Engineer: The target is a DUF3298 domain-containing protein, or possibly one domain of it: MENYQSTNTCTYNILYVQFNEDFERSKYFSYDVKYPVIYNIRNQSTYVNPVILNNINNAVRMTVNNFKNGLQEEEREYNNAASQNSLPKQSYWVSTSYAVTFNKNYVLSMILNLMGFANNYGPKYNTLNNYNIDLTTGKELLLNDIFRDGVDYINIITDYIKSQINENREMYYSNVELVIPEDQAFYLTDNGIIIYFGVDEIAPESFGIPKFELKFSDFGNFINLRFYCISPDIYVQSRGRAKHFMG

The starting minibinder is: MFAGLSEKERQAVLARKRIRREMREMVGSDDEDATIEELLARAPPSMAEFYTRLLQRPLSQLQ

Structure prediction before any mutation:
């Protein structure tokens, strides 16, 4: 397998992302789970080591199945306990969705949204799992890996997110203490790094999953060039044309 | 509250916070500072058993 470590151009990975859906309905437990399966394209069967792809696909399926089966068990236990106390039973519903957000330079970034509902007062569970994989090694990429060596990425990210929170102070809890750990949840897009937090972590539940974009166009001097893809739209903006709000 | 915690530790704290809120709603408590132990004591016995099992389950892993 070719080691892709020295280029800074945007080269799309030659992968096929297959859509998969598993759906079932019953009186007290239903699910509609959507997830990807990643393959080499047929005429490029060794483009990425198939063991690496199989490990990614197994991790995704395990996450989806563990979430679905865990909520099925929770439904049975809740409804058994509720009936012993003359409380109404709840109908649980599980939904998963996904997006492949970066697929270039032997790097794969994907997100998996896991949602669980019981009796329609909004989601009981709403989490975002991330997969950031170096396809040459099969290893998970951390935030440290996205930044160039010696960059104080924790301070850069912390200062930026604090500024964004301060610009919208009323939307966040007044006692937010922003600390960025080495394993901070993130994913990559063609436009930047998306740092995100859990529901109810820094803002009320109605805010959902808070996300902050560090654009490559703004932070590119700190970013490992493997991840920084320059698009023609950047050059159009620099010529003084009207700004667009597209991310 | 989250200072010094890894992402996994933060997820565990959030899971516990969500379960505590659900229990508050179950027992009708307005006390935002009520402990899990206080809430379990107020819940009907089979519901207290349910929430005790739920608190012990690794929710982020759904094992």
């Amino acid at each position: 397998m070719e080691n892709y470590q020295s280029t800074n151009t945007c080269t799309y990975n030659i992968l096929y992302v297959q859509f998969n859906e598993d759906f079932e309905r019953s009186k007290y437990f239903s699910y509609d789970v959507k997830y990807p399966v990643i393959y080499n394209i047929r005429n490029q069967s060794t483009y990425v080591n198939p063991v690496i792809l199989n490990n990614i696909n197994n991790a995704v399926r395990m996450t989806v199945n563990n979430f679905k089966n865990g909520l099925q068990e929770e439904e049975r236990e809740y409804n058994n306990a509720a009936s012993q106390n003359s409380l109404p039973k709840q109908s649980y519903w599980v939904s998963t969705s996904y997006a492949v957000t970066f697929n270039k330079n032997y790097v794969l970034s994907m997100i998996l949204n896991l949602m669980g509902f019981a009796n329609n007062y909004g989601p009981k569970y709403n989490t975002l799992n991330n997969y950031n994989i170096d396809l040459t090694t099969g290893k998970e990429l951390l935030l440290n890996d996205i930044f160039r060596d010696g960059v104080d990425y924790i301070n850069i990210i912390t200062d930026y997110i604090k500024s964004q929170i301060n610009e919208n102070r009323e939307m966040y809890y007044s006692n937010v203490e922003l600390v960025i750990p080495e394993d901070q949840a993130f994913y990559l897009t063609d436009n930047g790094i998306i740092i995100y937090f859990g529901v109810d972590e820094i803002a009320p539940e109605s805010f959902g999953i808070p996300k902050f974009e560090l654009k490559f166009s703004d932070f590119g001097n700190f970013i490992n060039l493997r991840f920084y893809c320059i698009s023609p739209d950047i050059y159009v903006q620099s010529r003084g044309r009207a700004k667009h709000f597209m991310g | 509250m989250f200072a010094g915690l890894s992402e996994k530790e933060r997820q565990a704290v959030l899971a516990r916070k969500r379960i505590r809120r659900e229990m508050r709603e179950m027992v009708g408590s307005d006390d935002e500072d009520a402990t899990i132990e206080e809430l379990l004591a107020r819940a009907p016995p089979s519901m207290a058993e349910f929430y005790t099992r739920l608190l012990q389950r690794p929710l982020s892993q759904l094992q």

Where does it sit?

Analyst: Binder helix 1 lies along an acidic stretch containing target D183, D200, E201 and E205, while helix 3 meets the target helix bearing E74, E77 and Y78. All structures and binding changes here are computed, not measured.

Engineer: What do the binder replacements F2D and F50H do?

Analyst: They are predicted to weaken binding greatly. Loop residue F2 rests against target E201, whereas D2 finds no lasting partner, perhaps through charge repulsion. In helix 3, H50 keeps target E77 and Y78 but loses E74.

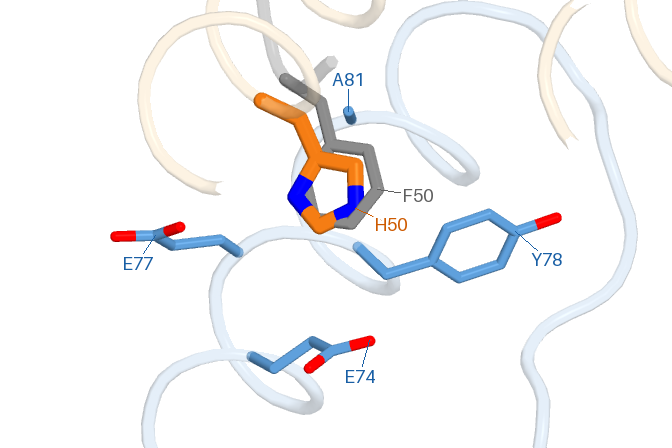
F50H beside target E74, E77, Y78 and A81, with the old side chain gray, the new one orange and target residues blue. These views use one predicted model apiece and draw its polar contacts as dashes; a bond that most other predictions lack is treated as absent in the text.

Engineer: And R21E with M26F, in helix 1?

Analyst: Predicted binding is much weaker, and the pose changes. Reversing the charge at 21 removes salt bridges to target D200 and E205. M26 only grazes target Y78 and L87; F26 settles against S91, W93 and N119 instead, evidently without compensating.

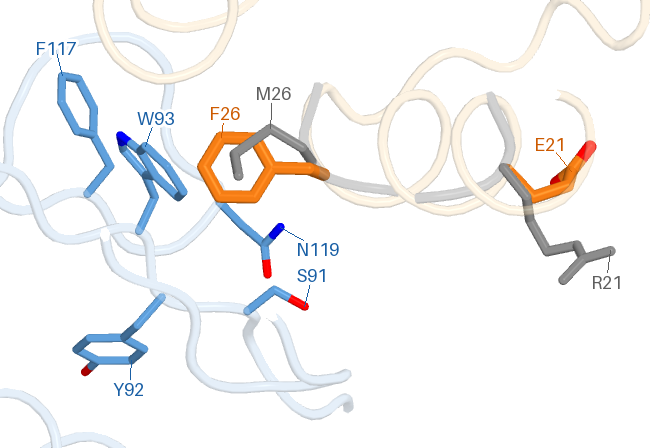
M26F and R21E with target S91, Y92, W93, F117 and N119, the old binder overlaid on the variant's pose.

Engineer: How about P44L and F50E?

Analyst: The pair is predicted to weaken binding sharply, leaving no reliable pose. The loop proline touches target N85 and may steady the start of helix 3. Glutamate at 50 would face target E74 and E77, a likely repulsion.

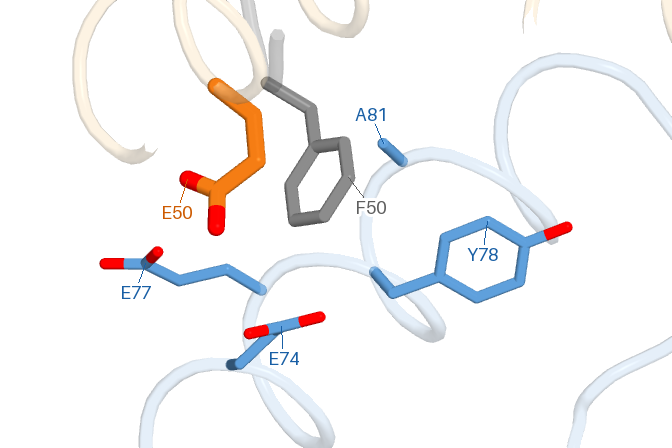
F50E, overlaid on the earlier pose, near target E74, E77, Y78 and A81.

Engineer: What about R10F and R21H?

Analyst: A large weakening is predicted. In helix 1, R10 hydrogen-bonds to target Q184 and the V179 backbone and forms a salt bridge with E201. F10 merely leans on G198, D200 and E201, while H21 loses arginine's salt bridges. Binder E7 also lets go of target D183 and A185.

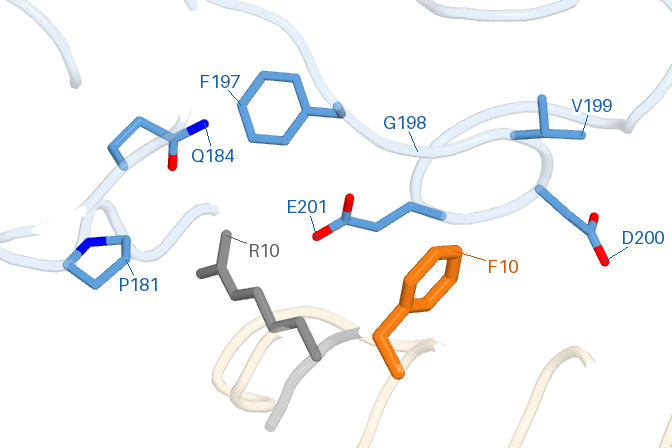
R10F among target P181, Q184 and F197 through E201.

Engineer: And R10Y with F50I?

Analyst: They are expected to weaken binding, with a shifted pose. Y10 hydrogen-bonds to the target's V199 backbone but cannot supply arginine's charge. The smaller I50 retains only target E77, suggesting that the phenyl ring's breadth matters.

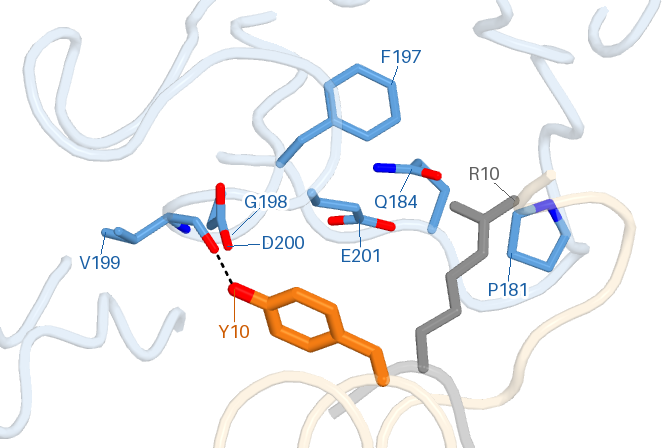
R10Y among target P181, Q184 and F197 through E201.

Engineer: What happens with E22Q and P44I?

Analyst: Predicted binding weakens severely, and the binder cannot be placed with confidence. Glutamine removes the charge pairing helix 1 with target K124, and isoleucine lacks proline's backbone constraint. Without a pose, contacts cannot tell us which matters.

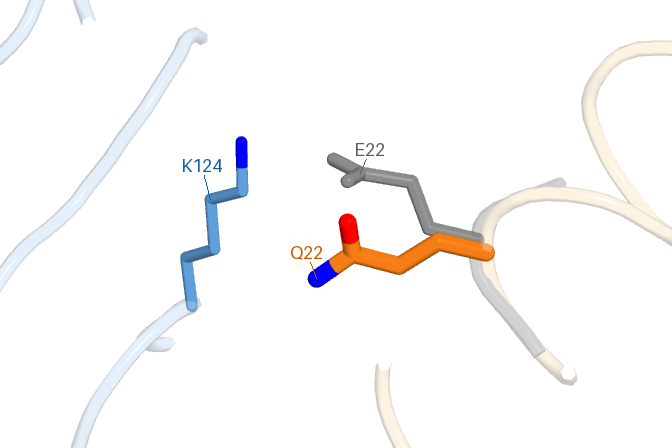
E22Q near target K124, overlaid on the earlier pose.

Engineer: How do S6V and K17E fare?

Analyst: They are predicted to weaken binding. V6, just before helix 1, sits more firmly against target P181 than serine does. However, K17's salt bridge and backbone hydrogen bond to target D200 disappear, plausibly because E17 sets acid against acid.

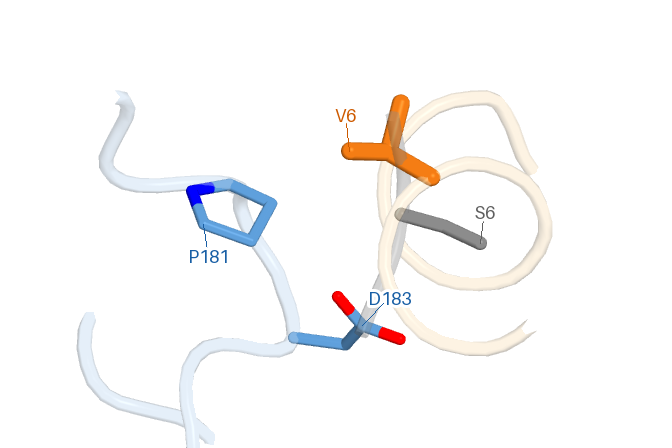
S6V beside target P181 and D183.

Engineer: What about E7W with E22Q?

Analyst: This round is predicted to strengthen binding and becomes the incumbent. W7, early in helix 1, keeps the backbone hydrogen bond to target D183 and spreads across D183, Q184 and A185. A broad, uncharged ring probably suits this acidic loop better than glutamate. Q22 gives up the K124 salt bridge, so that loss is tolerable here, which casts suspicion on P44I in the earlier pairing.

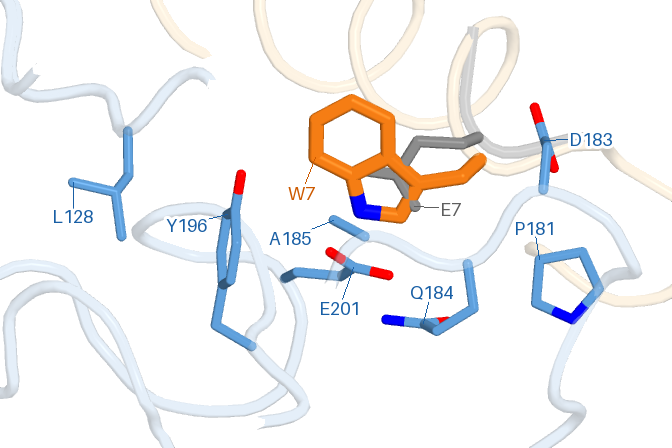
E7W with target L128, P181, D183, Q184, A185, Y196 and E201.

Engineer: On that incumbent, what do M1A and M47Q do?

Analyst: Binding is expected to weaken. Either residue at position 1 just brushes target E177. In helix 3, M47 nestles against target Y78, A81 and L87, while polar Q47 keeps only A81, so lost hydrophobic contact is the likelier cause.

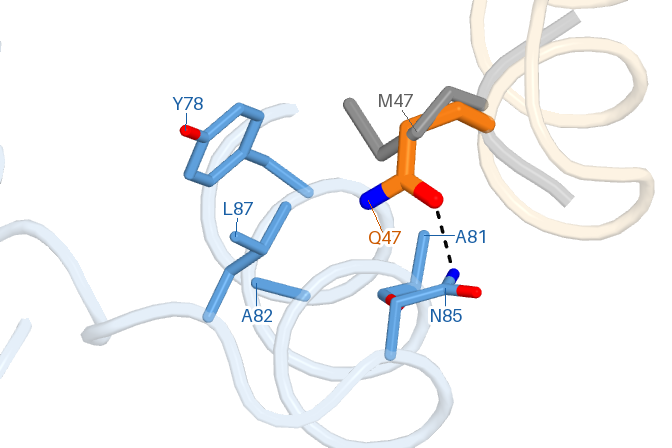
M47Q beside target Y78, A81, A82, N85 and L87.

Engineer: And P44L with Y51E?

Analyst: The prediction is far weaker binding, with no dependable pose. Binder Y51, in helix 3, has no persistent target partner but might support the fold. Each replacement of P44 has now accompanied a lost pose, though never alone.

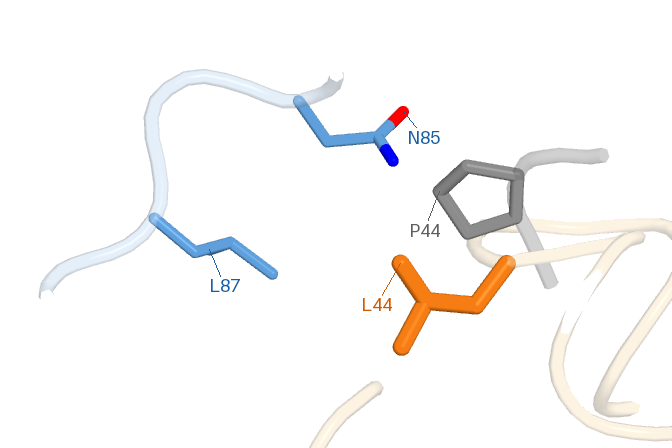
P44L near target N85 and L87, overlaid on the earlier pose.

Engineer: What about Q22E and Q63M?

Analyst: Together they are predicted to strengthen binding, and both join W7 in the incumbent. E22 restores the salt bridge to target K124, and binder R18 gains a hydrogen bond to that residue's backbone. Terminal M63 touches target T127 as glutamine does, but with a more hydrophobic side chain. Either replacement could be responsible.

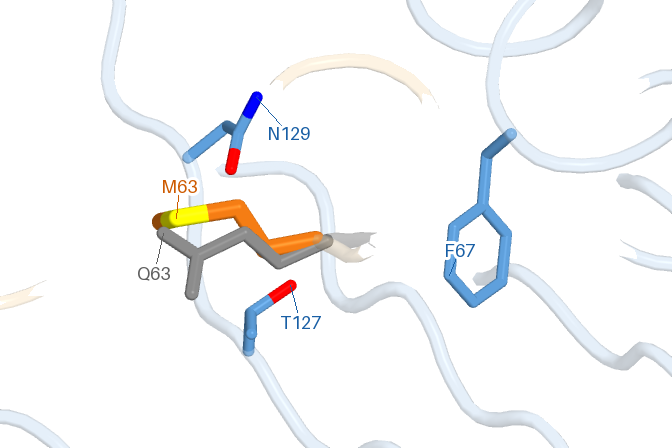
Q63M beside target F67, T127 and N129.

Engineer: How about K8E and S46E?

Analyst: Predicted binding is essentially unchanged, so the incumbent stays. Position 8 in helix 1 bonds to target D183 through backbone, which may explain its tolerance. In helix 3, E46 loses serine's hydrogen bond to the target's A81 backbone but still touches A81 and Q84 and bonds to N85.

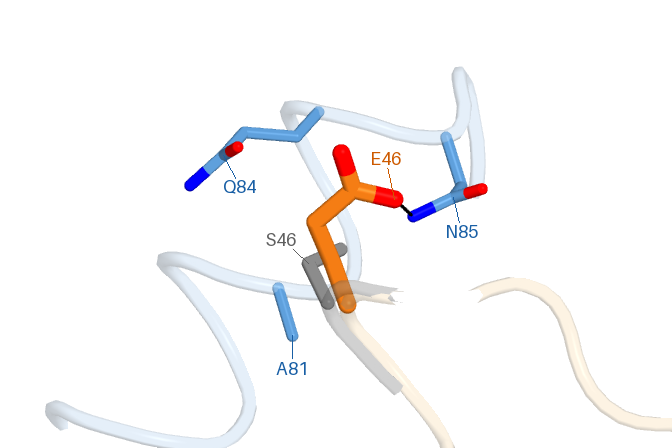
S46E beside target A81, Q84 and N85.

Engineer: And S46E paired with E22D?

Analyst: They leave predicted binding about the same, and neither is kept. The shorter aspartate still forms the salt bridge with target K124, and E46 behaves as before.

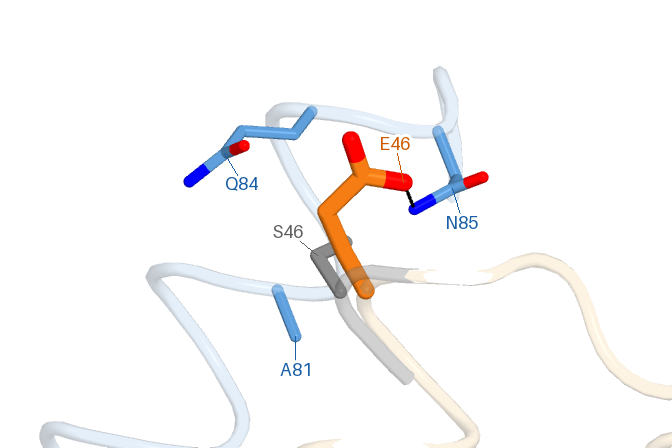
S46E with target A81, Q84 and N85.

Engineer: What do E22I and S46R do?

Analyst: They are predicted to weaken binding. I22 touches target K124 but cannot pair with its charge. R46 trades hydrogen bonds to target A81 and N85 for one to Q84. Since E46 is tolerated, losing N85 may matter more than losing A81.

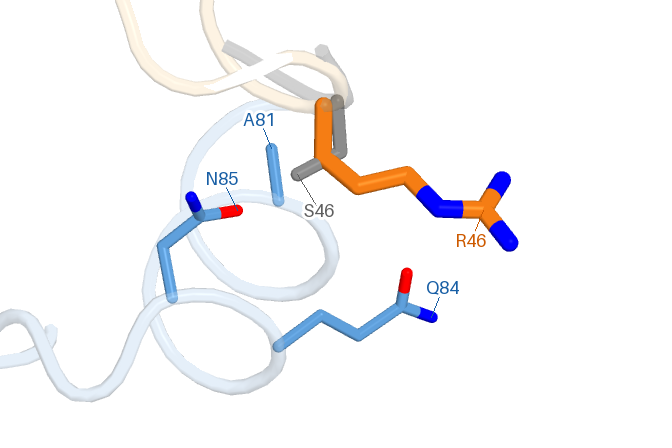
S46R beside target A81, Q84 and N85.

Engineer: What about R18E and M47I?

Analyst: Much weaker binding is predicted, in a different pose. R18 bridges to target E205 and bonds to the K124 backbone; E18 ends up against target M62. Branched I47 leaves methionine's hydrophobic patch for target V51. Charge reversal and altered shape could each contribute.

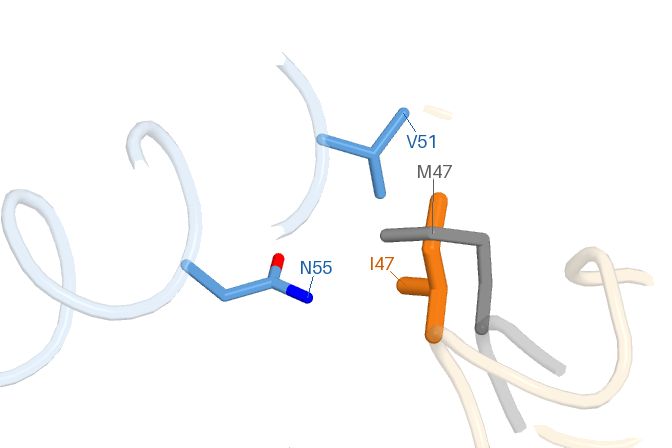
M47I with target V51 and N55, the old binder overlaid on the variant's pose.

Engineer: And L14Q with R21E?

Analyst: These helix 1 replacements are expected to weaken binding. L14 lies against target D200 and E201; Q14 keeps E201 and hydrogen-bonds to the D200 backbone. E21 loses the salt bridge to target E205, the more evident cost.

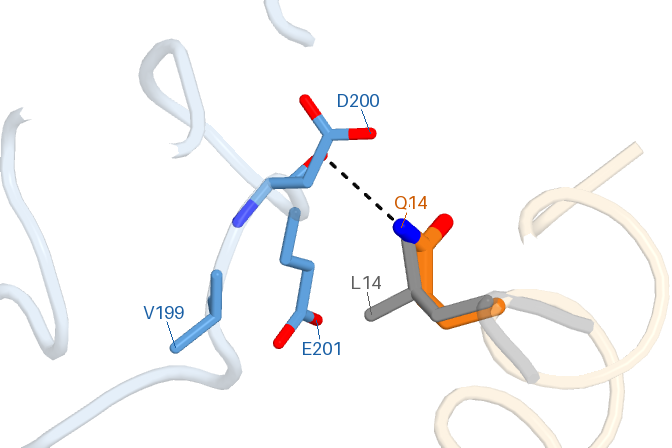
L14Q beside target V199, D200 and E201.

Engineer: Which design is best overall?

Analyst: The one carrying E7W and Q63M, with E22 restored. It is predicted to bind far more strongly than the start, with a confidently modelled interface in which W7 also reaches target Y196. Its sequence is: MFAGLSWKERQAVLARKRIRREMREMVGSDDEDATIEELLARAPPSMAEFYTRLLQRPLSQLM

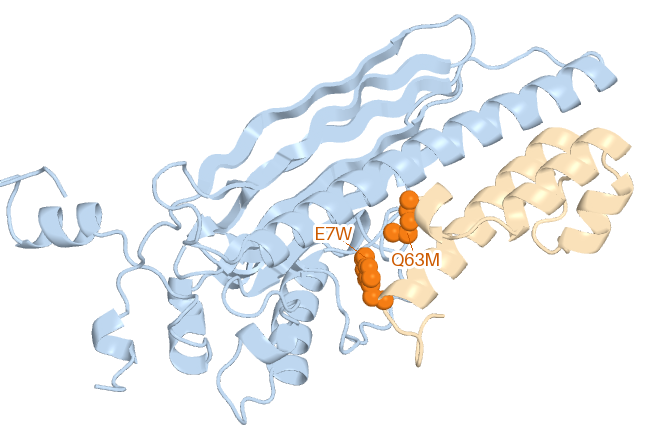
The whole complex, with the target pale blue, the binder pale orange and side chains differing from the start as orange spheres.

Engineer: What does this target want from a binder?

Analyst: Replacements come in pairs, so individual roles are inferred. The predictions favor positive side chains at binder positions 10, 17, 18 and 21, facing target D200, E201 and E205, with leucine at 14 among them. They favor tryptophan at 7 over the target's D183 loop and an acid at 22 for K124, although glutamine is tolerable. Helix 3 appears to need M47 and F50 around target Y78, and a hydrogen-bonding partner for N85 at 46. Methionine suits position 63, and position 8 looks flexible. They disfavor acids facing the target's acidic patches, aromatic substitutes for R10, polar or branched residues at 47 and 50, and giving up P44.